How can a small protein grip a surface crowded with charges of both signs? This site on 7,8-dihydroneopterin aldolase spans strands and a helix rich in arginine, lysine and carboxylates. Charged groups are costly to strip of water, so a binder must offer them partners while covering the nonpolar surface between them.

Target sequence: MNFNLATIKIKNLRLRTYIGINEDEIKNKQDVVVNVKIDYDAEKATNTDDMSDALNYKTITKAIIKLVEDNRFSLLEKLTADVLSIAAEHSSVRYAEVEVDKPHALRFSDSVSLTLSCNKTG

Starting design, a helical minibinder of 80 residues: GLPDVDAMSFDELDDFIRRYIRRFRDDDDAWEELYERKQEARKRVFPTGDRAERREIYRDFARVVAGLAAAEEEEEEEEQ

Every structure and effect described here is computed, and none comes from a binding experiment. Each mutant is made from the baseline, the best design so far, and substitutions are always in the binder.

## Mutant 1

What follows from Asp28 to Tyr, Arg42 to Leu and Arg54 to Leu?

Predicted binding is greatly reduced. The original side chains form salt bridges with target Lys62, Glu69 and Asp31, respectively. None of the replacements is charged, which may explain why the mutant cannot be placed reliably.

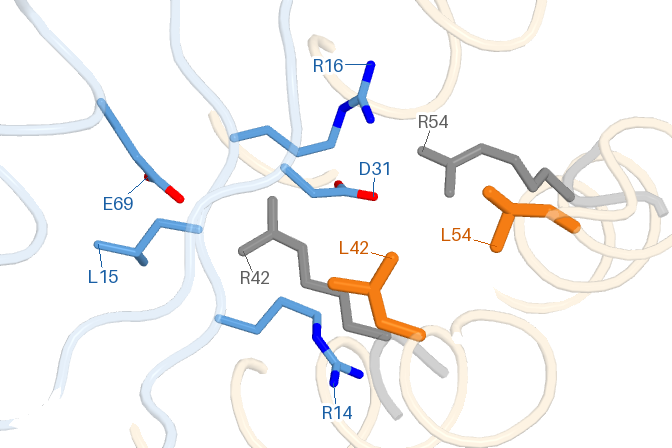
Arg42 to Leu and Arg54 to Leu (old side chains gray, new orange), with target Arg14, Arg16, Asp31 and Glu69 (blue). Throughout, dashed lines are the polar contacts of just the one model drawn; the text follows the consensus of the predictions, so the two can differ.

## Mutant 2

How do Asp28 to Lys, Pro47 to His and Arg54 to Gln fare?

The mutant ranks far worse, with an uncertain pose. Lys28 could repel target Lys62, and Gln54 cannot keep the salt bridge to target Asp31. Pro47 only grazes target His104.

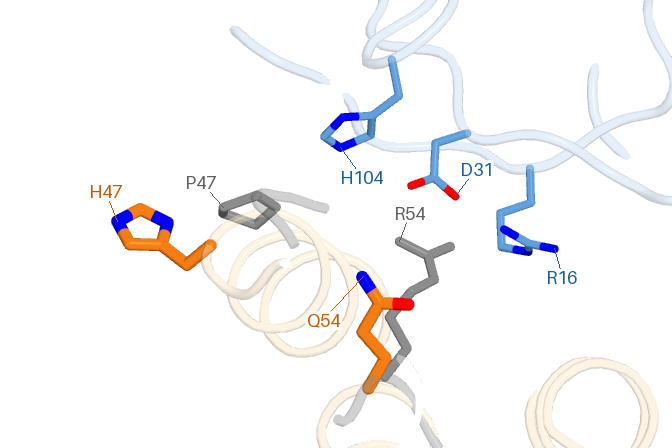
Arg54 to Gln and Pro47 to His, overlaid on the baseline pose, with target Arg16, Asp31 and His104.

## Mutant 3

What about Asp28 to Tyr with Arg54 to Tyr?

The pair is predicted to be strongly deleterious. No dependable pose emerges, suggesting that aromatic rings do not make up for the salt bridges to target Lys62 and Asp31.

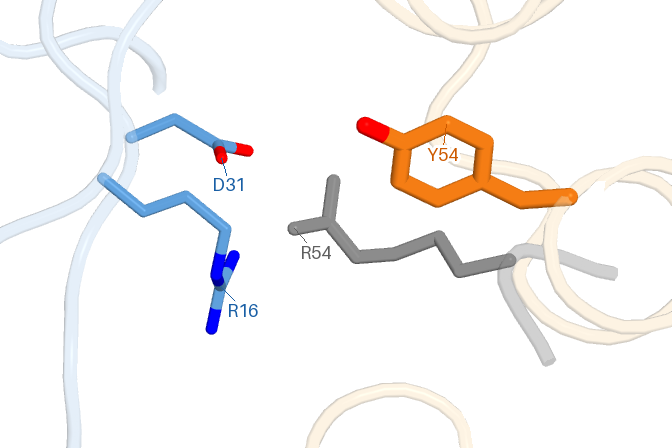
Arg54 to Tyr, with target Arg16 and Asp31.

## Mutant 4

What do Gln39 to Asn and Tyr58 to Trp do?

They are computed to be highly unfavorable. Gln39 hydrogen-bonds to the backbone of target Arg14, and the shorter Asn may not reach. Tyr58 merely brushes target Arg16, and the model leaves the placement of Trp unresolved.

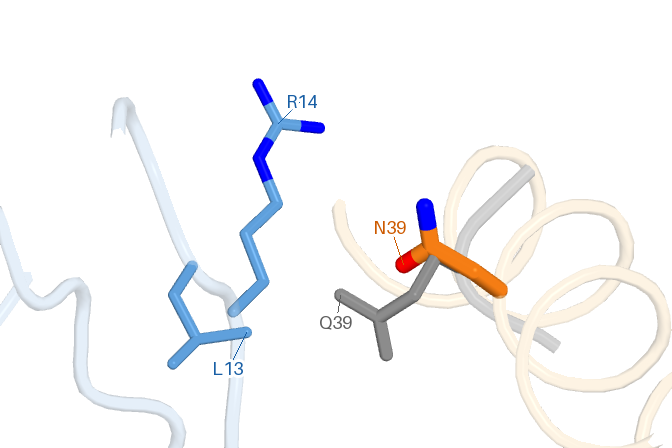
Gln39 to Asn, with target Leu13 and Arg14.

## Mutant 5

What results from Arg18 to Asn, Arg22 to Ile, Tyr35 to Met and Lys43 to Tyr?

Predicted binding is sharply reduced, and the pose is unsettled. Both arginines pair with target Asp70, while Tyr35 rests on target Ile65 and Lys43 on target Arg14. Losing the charge pairs is one plausible cause.

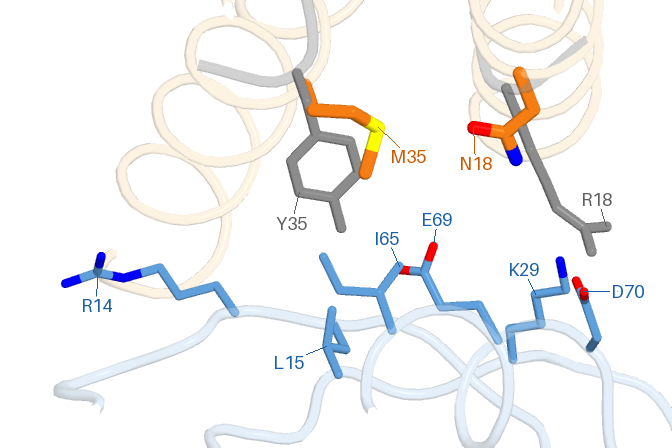
Arg18 to Asn and Tyr35 to Met, overlaid on the baseline pose, with target Lys29, Ile65, Glu69 and Asp70.

## Mutant 6

How does Glu32 to Tyr with Phe46 to Leu compare?

It ranks far worse and finds no convincing placement. Glu32 bridges target Lys58 and Lys62, and Phe46 lies against target Arg14, Leu15, Arg16, Asp31 and Val33. Tyr lacks the charge, and Leu probably covers less of that patch.

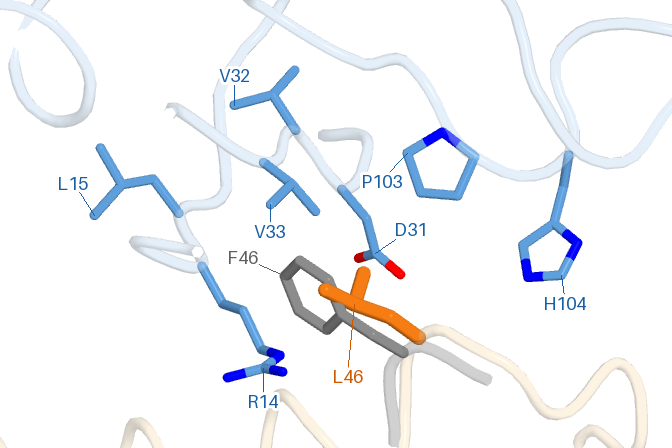
Phe46 to Leu, overlaid on the baseline pose, with target Arg14, Leu15, Asp31 and Val33.

## Mutant 7

What is the effect of Phe10 to Val and Gln39 to Ile?

It is computed to be very unfavorable. The new contacts are uncertain, but Val offers less surface than Phe to target Arg16, and the Ile side chain cannot hydrogen-bond to the backbone of target Arg14.

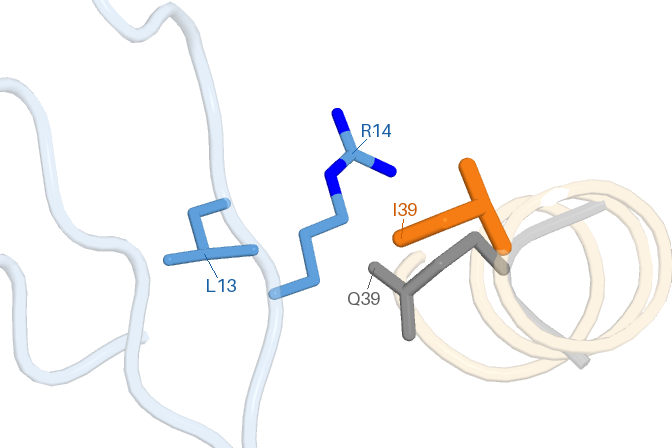
Gln39 to Ile, with target Leu13 and Arg14.

## Mutant 8

Where do Glu32 to His, Arg42 to Trp and Arg54 to Glu lead?

The mutant ranks far worse, and its pose shifts. His32 touches target Lys58 but gives up the lysine salt bridges. Trp42 keeps target Arg14 while losing Leu15, Arg16 and Glu69, and Glu54 pairs with target Arg14 instead of Asp31. Binder Lys43 and Phe46 slip off target Arg14, so the new contacts seem to cost existing ones.

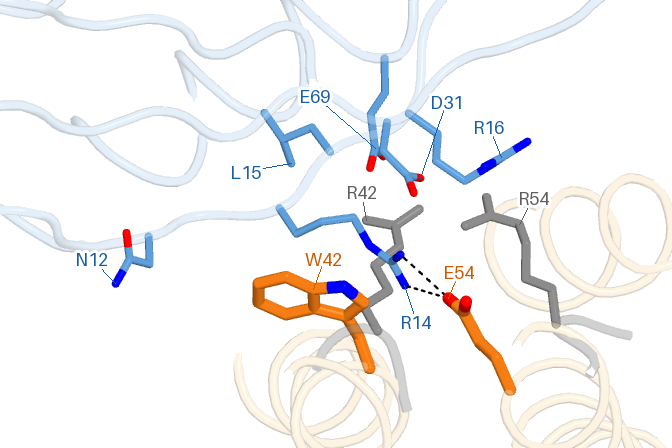
Arg42 to Trp and Arg54 to Glu, with target Arg14, Arg16, Asp31 and Glu69.

## Mutant 9

What follows from Arg42 to Leu and Ala70 to Leu?

Predicted binding is improved, and this becomes the baseline. Leu42 gives up the salt bridge to target Glu69 but still leans on target Arg14. Removing a positive charge beside the target's arginines may help, although Leu70, which makes no lasting contact, could contribute indirectly. Binder Asp14 switches from target Arg16 to Lys29, and binder Phe46 from target Leu15 to Val32. Mutant 1 also has Leu42, so its other substitutions probably explain its decline.

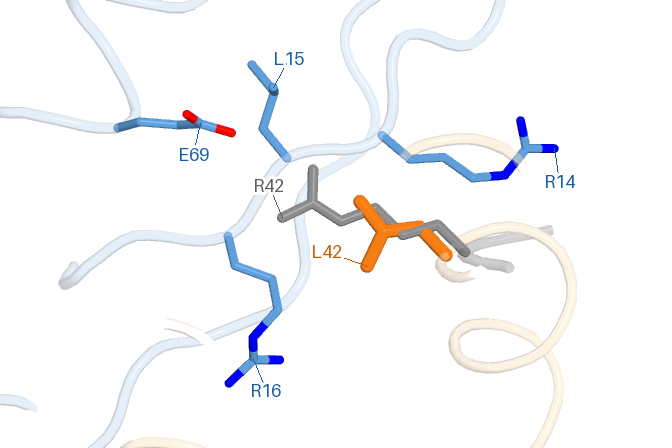
Arg42 to Leu, with target Arg14, Leu15, Arg16 and Glu69.

## Mutant 10

How do Asp14 to Leu, Lys38 to Glu, Phe46 to Leu and Arg54 to Ala fare?

They are predicted to be severely deleterious, leaving no trustworthy pose. Leu14 and Ala54 cannot pair with target Lys29 and Asp31, and Glu38 may repel target Glu69, the partner of Lys38. The ring covering the target's strands also disappears.

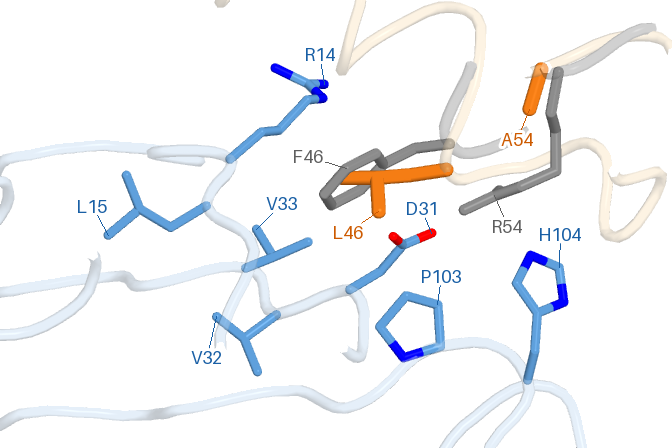
Phe46 to Leu and Arg54 to Ala, overlaid on the baseline pose, with target Arg14, Asp31, Val32 and Val33.

## Mutant 11

What about Asp14 to Glu, Asp28 to Trp, Trp31 to Met and Leu42 to Trp?

This mutant ranks far worse and docks ambiguously. It removes the charge facing target Lys62 and the ring covering target Lys62 and Ile65. Trp42 may also be too bulky, though it is not tested alone.

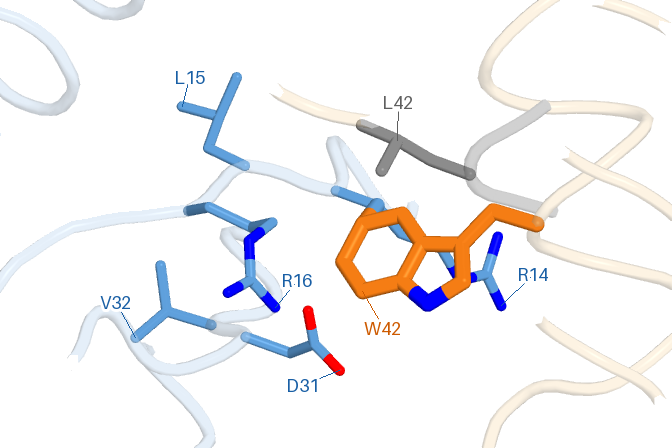
Leu42 to Trp, with target Arg14, Arg16 and Asp31.

## Mutant 12

What results from Asp11 to Glu, Arg25 to Met, Pro47 to Ala and Ala71 to Glu?

The set is computed to be favorable, and all four join the baseline. Glu11 retains the salt bridge to target Arg16. Where Arg25 has no stable contact, Met25 lies against target Lys66 and makes a backbone hydrogen bond to target Lys62. A neutral, flexible chain plausibly suits these lysines' hydrocarbon stems. Positions 47 and 71 stay clear of the target, and binder Glu32 loses contact with target Lys62.

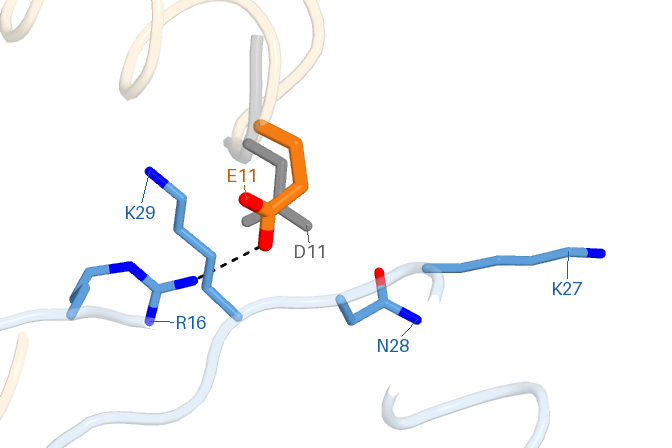
Asp11 to Glu, with target Arg16, Asn28 and Lys29.

## Mutant 13

What do Arg18 to Gln, Glu32 to Trp and Phe46 to Lys do?

Predicted binding is greatly reduced. Gln18 trades a salt bridge with target Asp70 for hydrogen bonds, and Trp32 spreads along the target's helix. Lys46 pairs with target Asp31 but abandons Val32 and Val33 and brings positive charge near target Arg14, which may outweigh the gains.

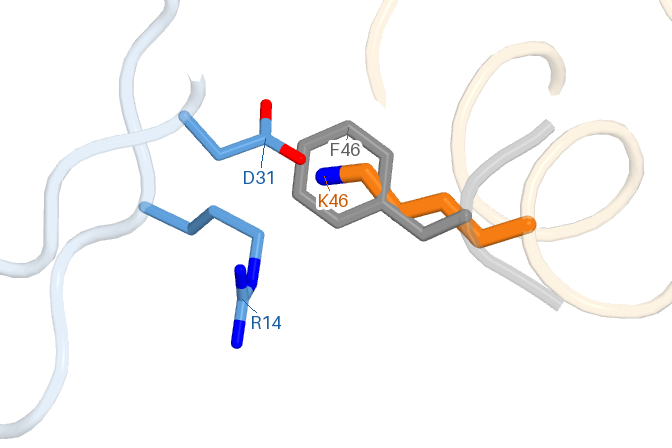
Phe46 to Lys, with the baseline overlaid on the new pose, beside target Arg14 and Asp31.

## Mutant 14

How do Tyr20 to Arg, Glu32 to Asp and Gly49 to Thr compare?

The mutant ranks better and becomes the baseline. Thr49, in a loop, reaches target His104, which Gly does not steadily touch, and this may supply the gain. The shorter Asp32 loses the salt bridge to target Lys58, so that pair seems dispensable. Position 20 remains outside the interface.

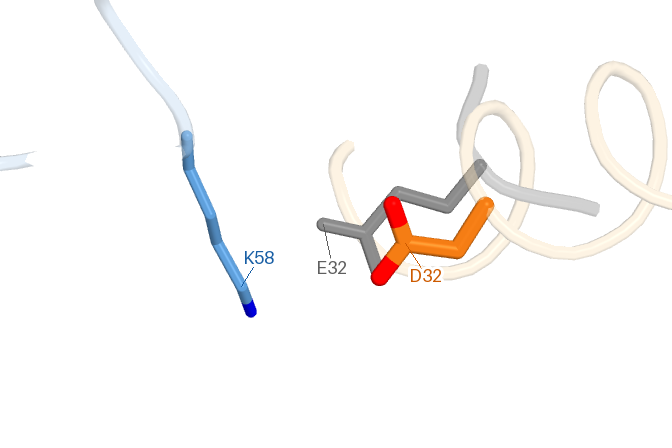
Glu32 to Asp, with target Lys58.

## Mutant 15

What is the effect of Asp14 to Asn and Arg22 to His?

It is predicted to be deleterious. Asp14 now bridges target Arg16 and Lys29, which Asn hardly reaches. His22 replaces salt bridges to target Glu69 and Asp70 with hydrogen bonds and leaves target Lys66. Polarity seems a poor replacement for charge at one or both positions.

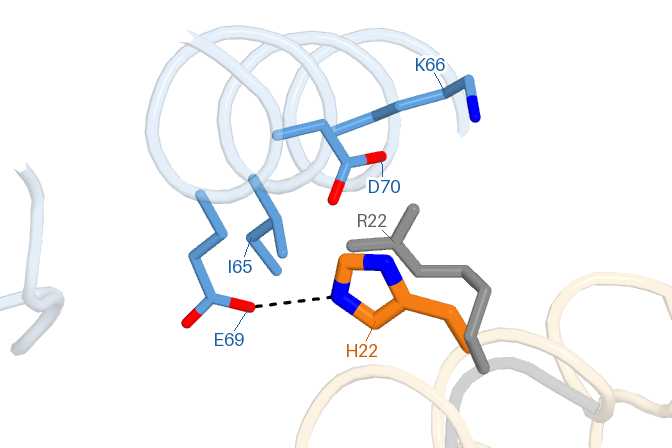
Arg22 to His, with target Lys66, Glu69 and Asp70.

## Mutant 16

Where do Arg22 to Gln and Leu42 to Glu lead?

They are computed to be strongly unfavorable. Gln22 makes only a hydrogen bond to target Asp70. Glu42 touches target Arg14 without forming a salt bridge, so it may shed water for little return. Binder Glu11 also loses target Arg16 and Lys29.

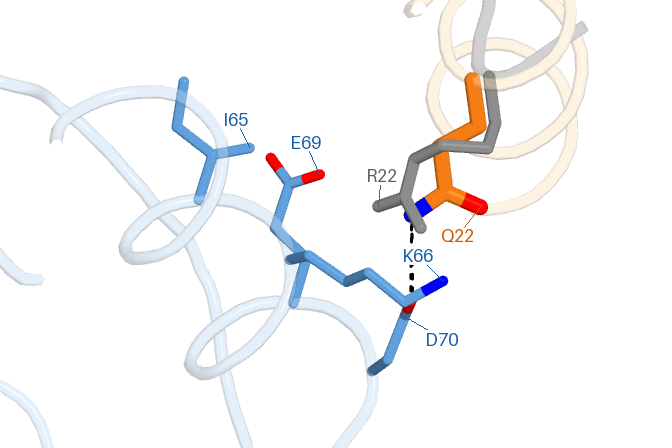
Arg22 to Gln, with target Lys66, Glu69 and Asp70.

## Mutant 17

What follows from Trp31 to Leu, Gln39 to Ile and Tyr58 to Ser?

Predicted binding is much reduced, with no clear pose. Leu probably covers target Lys62 and Ile65 less fully than Trp, and Ile again forfeits the hydrogen bond to target Arg14. The slight contact of Tyr58 with target Arg16 explains little.

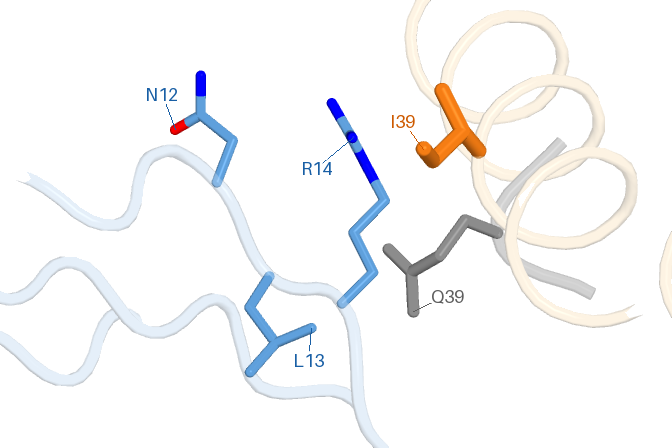
Gln39 to Ile, overlaid on the baseline pose, with target Asn12, Leu13 and Arg14.

## Mutant 18

How do Met25 to Asn and Arg54 to Gly fare?

The mutant ranks far worse. Asn25 lets go of target Lys62 and Lys66, and Gly54 of target Asp31. Binder Arg51 picks up the latter, apparently without compensating. Glycine may also loosen the binder's third helix.

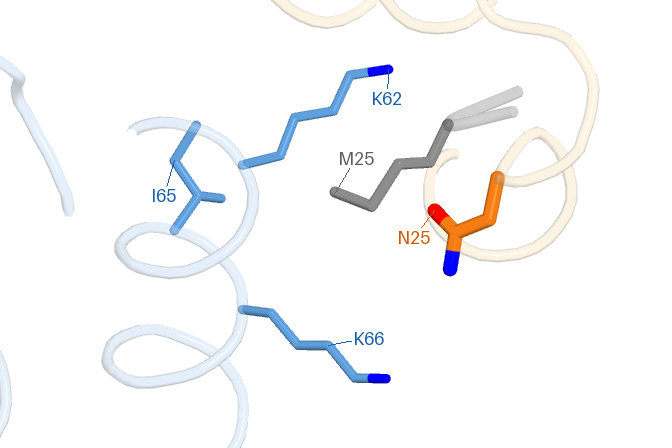
Met25 to Asn, with target Lys62, Ile65 and Lys66.

## What the target asks of a binder

The best design is mutant 14, which ranks far better than the start and retains the substitutions of mutants 9 and 12.

Final sequence: GLPDVDAMSFEELDDFIRRRIRRFMDDDDAWDELYERKQEALKRVFATTDRAERREIYRDFARVVAGLALEEEEEEEEEQ

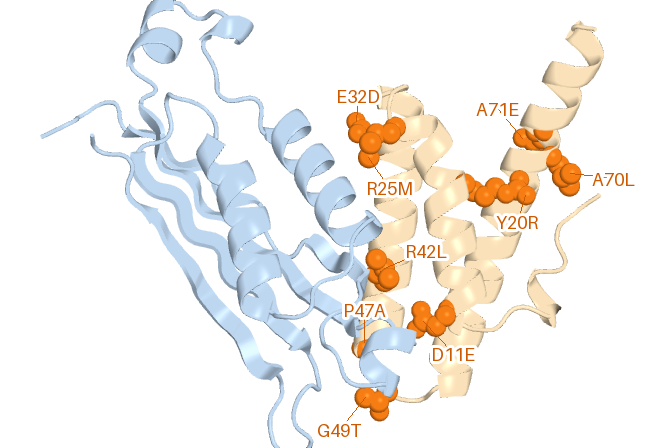
The final complex, with the target pale blue, the binder pale orange and the substituted side chains as orange spheres.

Because substitutions always come in groups, the preferences of single positions are inferences. Along the target's strands, the predictions favor an aromatic ring at binder position 46, a moderate nonpolar chain at 42 and a glutamine at 39 that reaches the backbone. Around these, binder Phe10 covers target Arg16, acids at 11 and 14 engage target Arg16 and Lys29, Arg54 pairs with target Asp31, and Thr49 meets target His104.

Along the target's helix, they favor binder arginines at 18 and 22 and a lysine at 38 facing target Glu69 and Asp70, with an acid at 28 for target Lys62. Binder Met25, Trp31 and Tyr35 cover target Ile65 and the neighboring lysine stems.

The predictions disfavor combinations that neutralize or reverse these charges, replace the rings at 31 or 46, or remove the glutamine at 39, even when new contacts appear elsewhere.